# Designing a minibinder for a PPC domain

How can a small protein grip a surface where oily and charged groups lie side by side? This site on a PPC domain-containing protein from Desulfarculaceae mixes hydrophobic side chains with acids, bases and exposed backbone. A binder must cover the greasy parts while giving partners to the polar groups it buries.

Target sequence: MKYSEAKLGRVFLVTIEDGERLPDAVEKFALEQKLTHGVVFMLGALQNGELVAGPDDPKANPVTILTTLVERPNDAMVMGTIFPDEAGHPVVHLHGAMATGERVSMGCLRLGVHVWEVAEVVVMELAGLKAVRRFDPEVGFSRLVPDPEG

Starting 91-residue minibinder: GKTLAEIDAKLLFELMEKVNFNYEIQEALKDFYYDDLEDADEFLEVLDEHGDDEIKDAFKKIFDKFSEDYDPDEILREIAKFYLINRSGYV

The two are predicted to dock like this:
């Protein structure tokens, strides 16, 4: 277990409009507000996208993935984190669970999904952190480092 | 079929180390993946304008290696997808 302590910073209420793409809309917002560390809560409907729904071959290097299509509007709850890459740019990491009728899907929004009508978003800034997403060239993905200085 | 990463992970990982420090190239990869750029030639214009010699050479190595089996748009789509999957961690 590794950790670092933060304080609550700014808190934003954001609406994301019909047709805007996630996670990009939240990343653009974070960049504009110079917000590099945070938590995201979202309620809304999502459509026209693709979820990453776990590993296909967890023994592969890099690990291969499974995906699920989201074509028509689904009601969704989404949570996420925001932490900077090594260049200091905010990277928004969103996971969502969503439904259309009795069909439920869950996964990471990293490949893109679009808001249907509106999404209600709360972004909470985590102040006092030095945490960074560091690329690991031996496995080909980034890892969150909570305390890079020590 | 195999992904480019399954065929030559090292070459792709080396490219990503350079991409991770160039915001304009990151945005162009996303724009290409979402069809906001029309084809690989539009991406190459961004690469020419905003890439240094090292990142241009890294892209060239990948395009040259896979050009007999894949067209430039197919190669670039695989690169862009790899970037999107691996930038935020696998967890």
């Amino acid at each position: 277990m590794k950790y670092s302590e933060a304080k609550l910073g700014r808190v934003f209420l954001v609406t994301i409009e019909d047709g805007e793409r996630l996670p990009d809309a939240v990343e653009k917002f974070a960049l504009e507000q110079k917000l590099t560390h945070g938590v995201v809560f979202m309620l809304g409907a999502l459509q026209n996208g693709e979820l990453v729904a776990g590993p296909d071959d967890p023994k592969a290097n890099p690990v291969t993935i499974l995906t699920t299509l989201v074509e028509r509007p689904n009601d969704a709850m989404v949570m996420g984190t925001i932490f900077p890459d090594e260049a200091g740019h905010p990277v928004v990491h969103l996971h969502g669970a969503m439904a259309t009728g009795e069909r439920v899907s869950m996964g990471c929004l990293r490949l893109g999904v679009h808001v249907w009508e509106v999404a209600e978003v709360v972004v909470m800034e985590l102040a006092g952190l030095k945490a960074v997403r560091r690329f690991d060239p031996e496995v080909g993905f980034s890892r969150l480092v909570p305390d890079p200085e020590g | 079929g195999k992904t480019l990463a399954e065929i030559d992970a090292k070459l792709l990982f080396e490219l990503m180390e350079k991409v991770n420090f160039n915001y304009e190239i990151q945005e162009a990869l996303k724009d290409f993946y979402y069809d906001d750029l029309e084809d690989a030639d539009e991406f190459l214009e961004v690469l020419d304008e905003h890439g240094d010699d090292e990142i241009k050479d890294a892209f060239k190595k990948i395009f040259d290696k896979f050009s007999e089996d894949y067209d430039p748009d197919e190669i670039l789509r695989e690169i862009a997808k790899f970037y999107l999957i691996n930038r935020s961690g696998y967890v």

Every structure and binding outcome here is computed, not measured. Each design mutates the incumbent, the best binder so far, and is compared with it. Mutations are always in the binder, and target residues are marked as such.

## 1. I85W

What happens when tryptophan replaces I85 in helix 5?

Prediction: The design ranks far worse. I85 rests against target I65, and its backbone hydrogen-bonds to target R110. The mutant cannot be placed reliably, which suggests that the indole is too large for this spot.

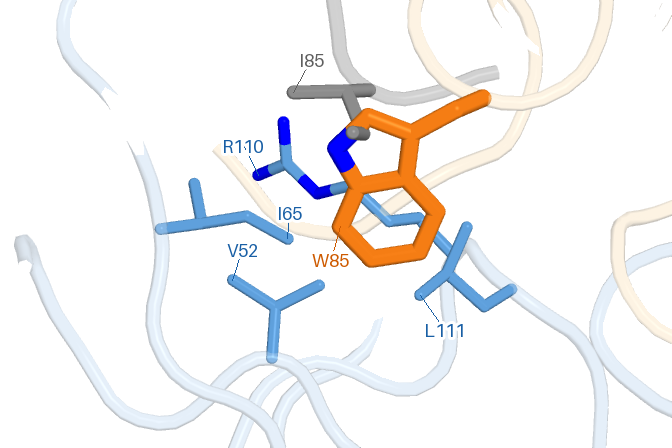
I85W laid onto the earlier pose near target V52, I65, R110 and L111, with the old side chain gray, the new one orange and target residues blue. Each close-up shows one of several predicted models, with close polar atoms joined by dashes; the text follows the consensus of the predictions, so the two can differ.

## 2. N20M

How does methionine fare at position 20 in helix 1?

Prediction: It ranks far worse. N20 only grazes target D85, A87 and F135, yet the methionine version has no dependable binding mode. Such faint contacts do not explain the drop.

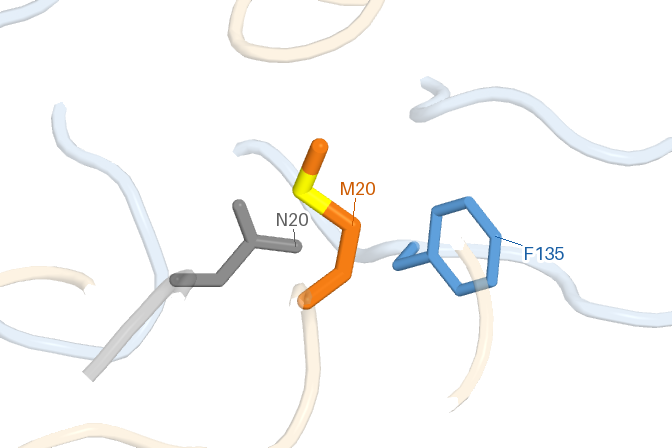
N20M beside target F135.

## 3. E17H, K30H, S88A

What follows from histidines in helices 1 and 2, plus alanine in the terminal loop?

Prediction: Together they rank worse. H17 keeps the contacts with target F135 and P137. H30 gives up the lysine's salt bridge to target E27, and A88 stays against target H93 but loses the serine's hydrogen bond to target R110. Either polar loss could outweigh the hydrogen bonds gained elsewhere.

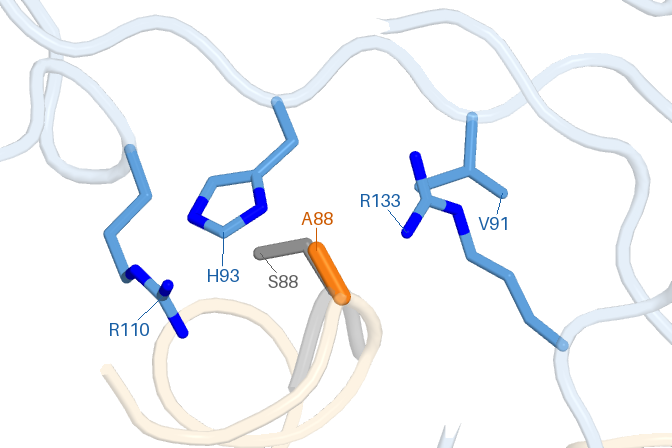
S88A among target V91, H93, R110 and R133.

## 4. A9G, F13Y, R87E

How do two mutations in helix 1 combine with a charge reversal in helix 5?

Prediction: The combination ranks worse. G9, like the alanine, hardly reaches target P62, while Y13 adds hydrogen bonds to target N61 and the backbone of target V139. E87 turns a salt bridge with target E27 into a meeting of like charges. Repulsion is a plausible cause, though binder Y34 also loses its hold on target L111 and G112.

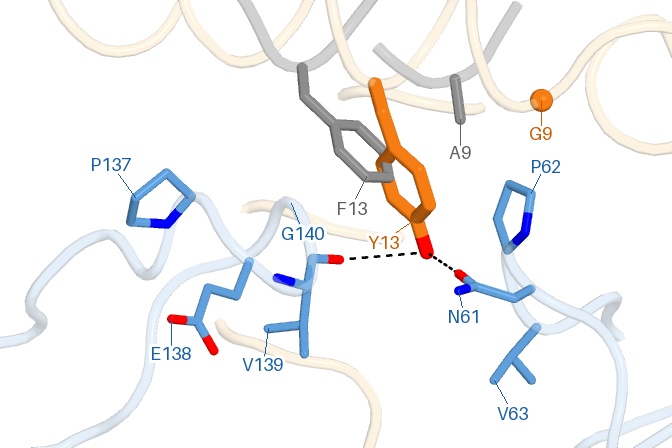
F13Y and A9G near target N61, P62, V139 and G140.

## 5. Y90A

What does trimming Y90 in the terminal loop to alanine do?

Prediction: This design ranks better, and Y90A carries forward. The tyrosine touches target V63 and F141; alanine keeps only the latter. Binder V91 now reaches target P55 and forms a backbone hydrogen bond to target R110, so removing the ring may let the tail settle.

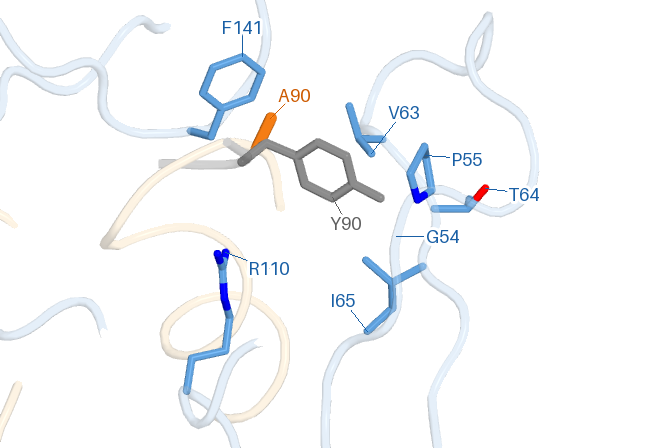
Y90A near target P55, V63, R110 and F141.

## 6. N20F

How does phenylalanine do at position 20?

Prediction: It ranks better and joins the incumbent. N20 by now lies against target F135. F20 keeps that contact and adds a backbone hydrogen bond with target A87, while binder Q26 gains one to target D85. Since methionine fares poorly in the earlier background, the benefit may come from pairing aromatic rings rather than from greasiness alone.

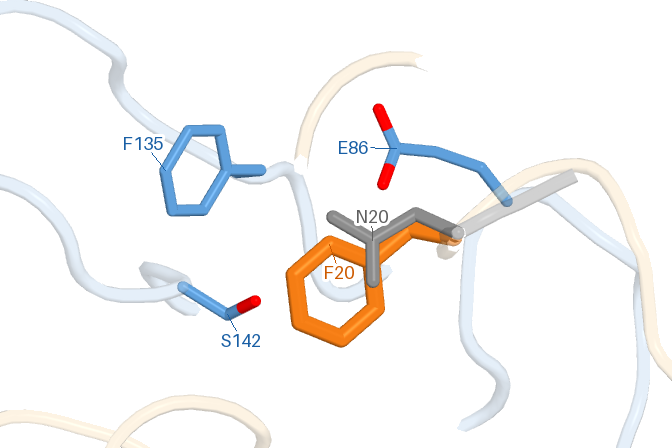
N20F with target E86, F135 and S142.

## 7. Y34F

What if Y34 in helix 2 loses its hydroxyl?

Prediction: Without it the design ranks far worse. Y34 lies against target R21, L111 and G112 and hydrogen-bonds to the backbone of the latter pair. Phenylalanine cannot make those bonds, and the pose becomes uncertain, so the hydroxyl probably anchors this helix.

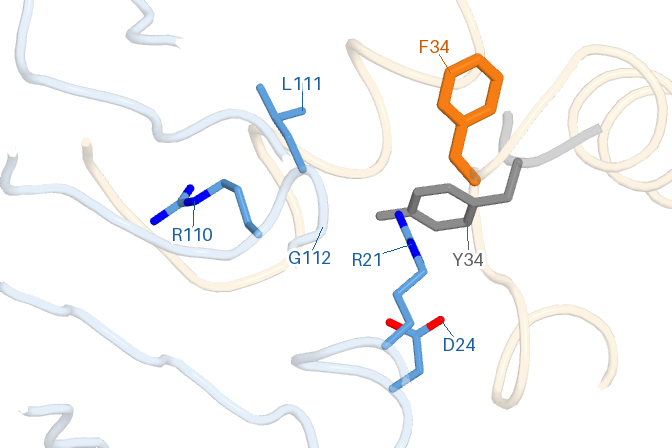
Y34F near target R21, L111 and G112.

## 8. V91I

How does isoleucine compare with the binder's terminal valine?

Prediction: It ranks far worse. Binder V91 nestles among target V52, G54, P55, V63 and I65, whereas I91 merely brushes target P55 and R110. The hydrophobic hollow seems too tight for an extra carbon.

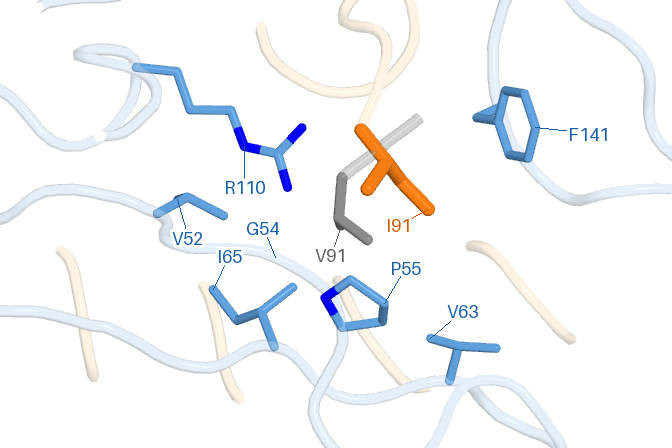
V91I by target V52, G54, P55, V63 and I65.

## 9. Y23T

What comes of threonine in place of Y23 in helix 2?

Prediction: The result ranks far worse. Y23 leans on target H89, and no trustworthy pose emerges with threonine. A short, branched side chain probably lacks the ring's reach and also suits a helix less well.

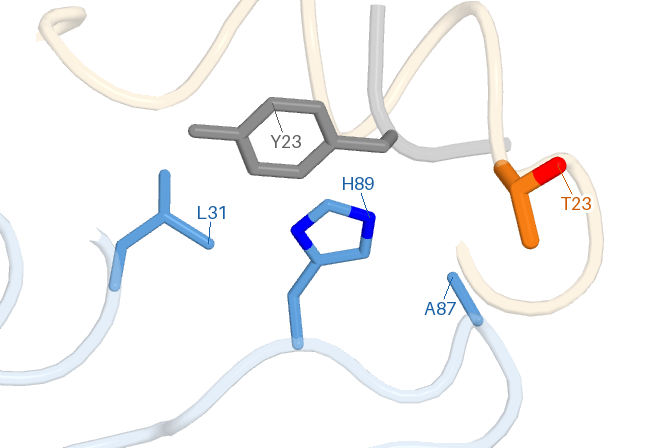
Y23T laid onto the earlier pose near target L31, A87 and H89.

## 10. A5L, F13I, A90R

What is the effect of mutating the opening loop, helix 1 and the tail together?

Prediction: The trio ranks worse. L5 touches target P62 as alanine does. I13 keeps target F135, P137 and G140 but lets go of target P62 and V139. R90 still meets target F141 but loses the backbone hydrogen bond to target R110. No mutation can be singled out.

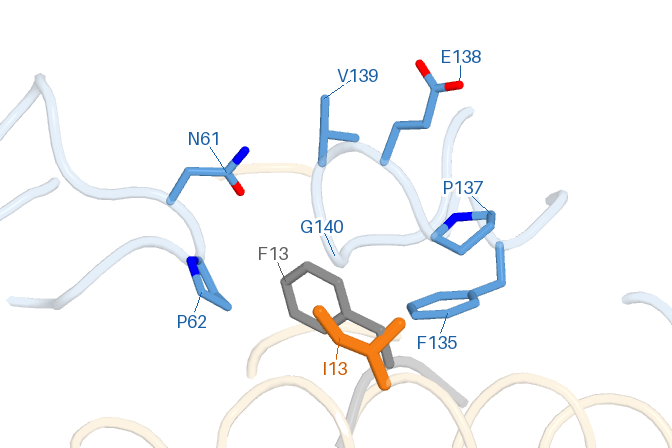
F13I near target P62, F135, P137, V139 and G140.

## 11. R87T

How does the binder respond to threonine at position 87?

Prediction: It ranks far worse. R87 forms a salt bridge with target E27 and lies against target V91; threonine loses the bridge and scarcely reaches the valine. The binder's own E27 now sits close to target E27, suggesting that arginine offsets the charge of both acids.

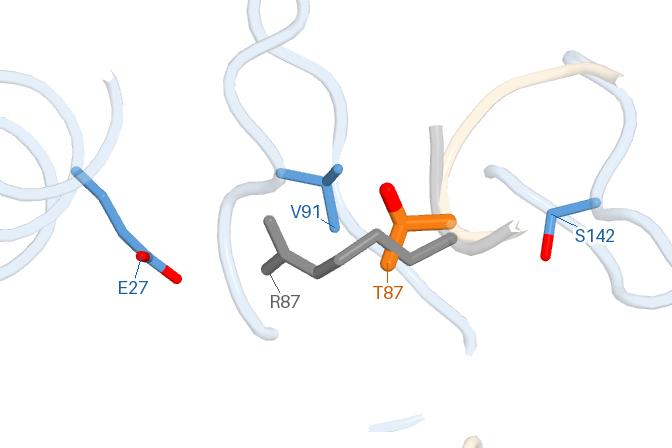
R87T with target E27, V91 and S142.

## 12. S88T

What does an added methyl group do at loop position 88?

Prediction: The threonine design ranks far worse. S88 sits against target H93 and hydrogen-bonds to it through the backbone, but the mutant finds no convincing placement. The hydroxyl remains, so branching may crowd the loop or alter its shape.

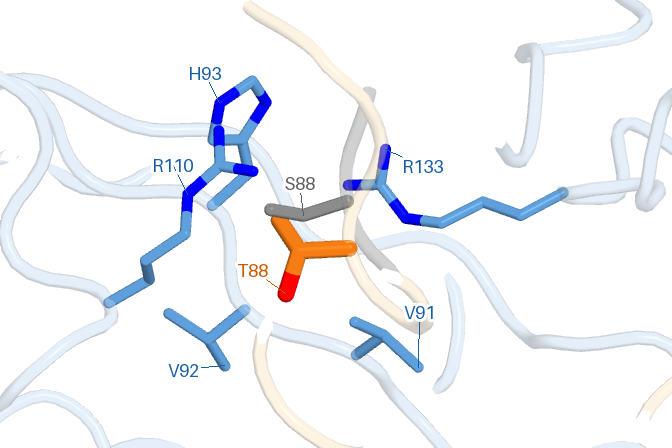
S88T among target V91, H93, R110 and R133.

## 13. A90L

How does leucine fare at position 90?

Prediction: Leucine ranks far worse. A90 touches target F141 and makes a backbone hydrogen bond to target R110; with L90, the binding mode is unresolved. Alongside the tyrosine and arginine results, this points to limited room.

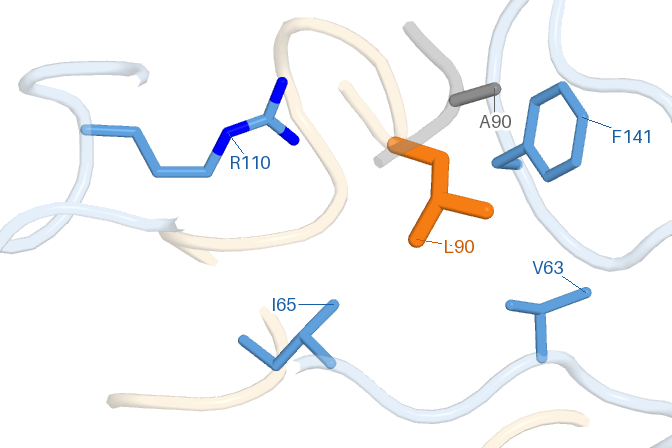
A90L near target V63, I65, R110 and F141.

## 14. F13N, K81R, F82Y

What happens with asparagine in helix 1 and two conservative mutations in helix 5?

Prediction: The set ranks better, and all three mutations enter the incumbent. N13 covers less surface than phenylalanine but keeps target F135 and P137 and hydrogen-bonds to the proline's backbone. Where K81 only skims target L111, R81 rests on it and forms a salt bridge with target E50. Y82 loosens the contact with target P62. The new polar pairings may explain the gain, but none is tested alone.

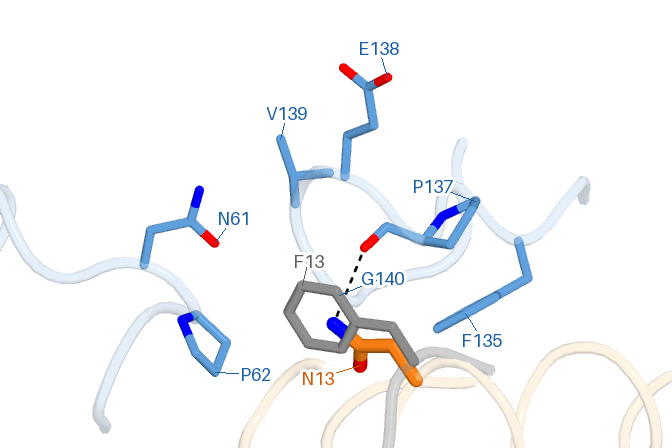
F13N near target P62, F135, P137 and G140.

## 15. V91N

What if the binder ends in asparagine?

Prediction: That ranks worse. Binder V91 contacts target G54 and P55, with a backbone hydrogen bond to target R110. N91 loses the bond and makes only glancing contacts. An amide is probably a poor match for this nonpolar hollow.

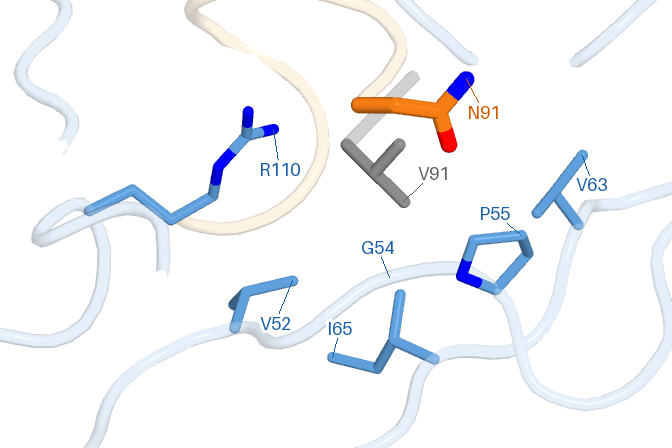
V91N by target G54, P55 and R110.

## 16. R87L

How does leucine compare with arginine at position 87?

Prediction: The leucine design ranks far worse. L87 keeps the contact with target V91 and adds a backbone hydrogen bond to target S142. The salt bridge is gone, however, and binder E27 again approaches target E27. As with glutamate and threonine, the missing positive charge is the likely problem.

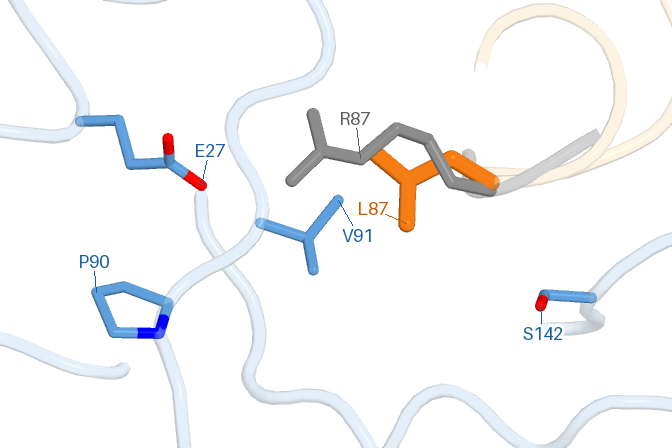
R87L with target E27, V91 and S142.

## 17. M16I

What does isoleucine do in place of M16 in helix 1?

Prediction: It ranks worse, so methionine stays. Both side chains touch target F135, and binder R87 even gains a backbone hydrogen bond to target S142. The contacts leave this decline unexplained.

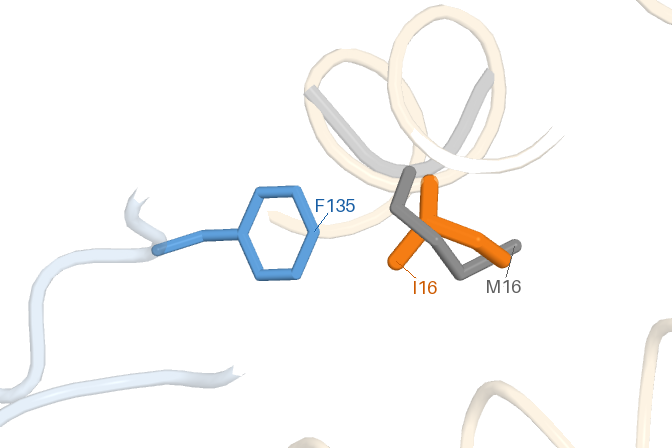
M16I beside target F135.

## What does this target want from a binder?

The best design overall is design 14, carrying F13N, N20F, K81R, F82Y and Y90A. It ranks far better than the start, and its interface is predicted with confidence.

Final sequence: GKTLAEIDAKLLNELMEKVFFNYEIQEALKDFYYDDLEDADEFLEVLDEHGDDEIKDAFKKIFDKFSEDYDPDEILREIARYYLINRSGAV

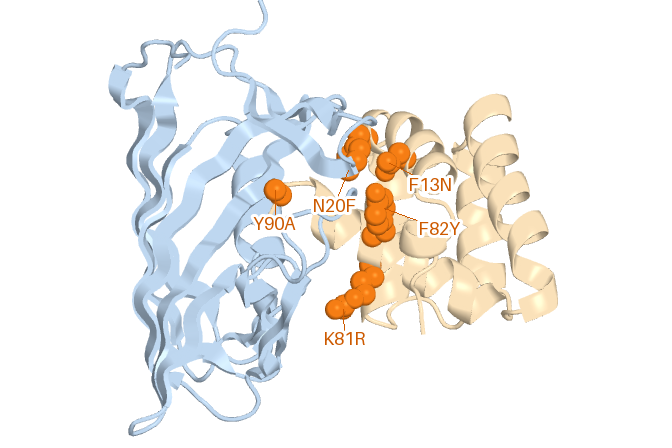
The final complex, with the target pale blue, the binder pale orange and side chains that differ from the start as orange spheres.

The predictions favor a closely fitted tail after helix 5, with backbone hydrogen bonds to target H93, R110 and S142. It does best with isoleucine at binder position 85, serine at 88, alanine at 90 and valine at 91. Extra bulk at these positions is disfavored, even a single carbon at 88 or 91, as is an amide at the end.

They also favor positive charge facing the target's acids. Binder R87, paired with target E27, has the firmest support: acidic or neutral replacements all accompany worse rankings. Binder K30 at the same acid and R81 at target E50 fit the pattern, though neither is tested alone.

Along the first two helices, the preferred binder residues are M16 and F20 against target F135, Y23 against target H89, and Y34 with its hydroxyl bonded to the backbone of target L111 and G112. The predictions argue against removing that hydroxyl, shrinking the ring at 23, or assuming that one hydrophobic side chain can stand in for another.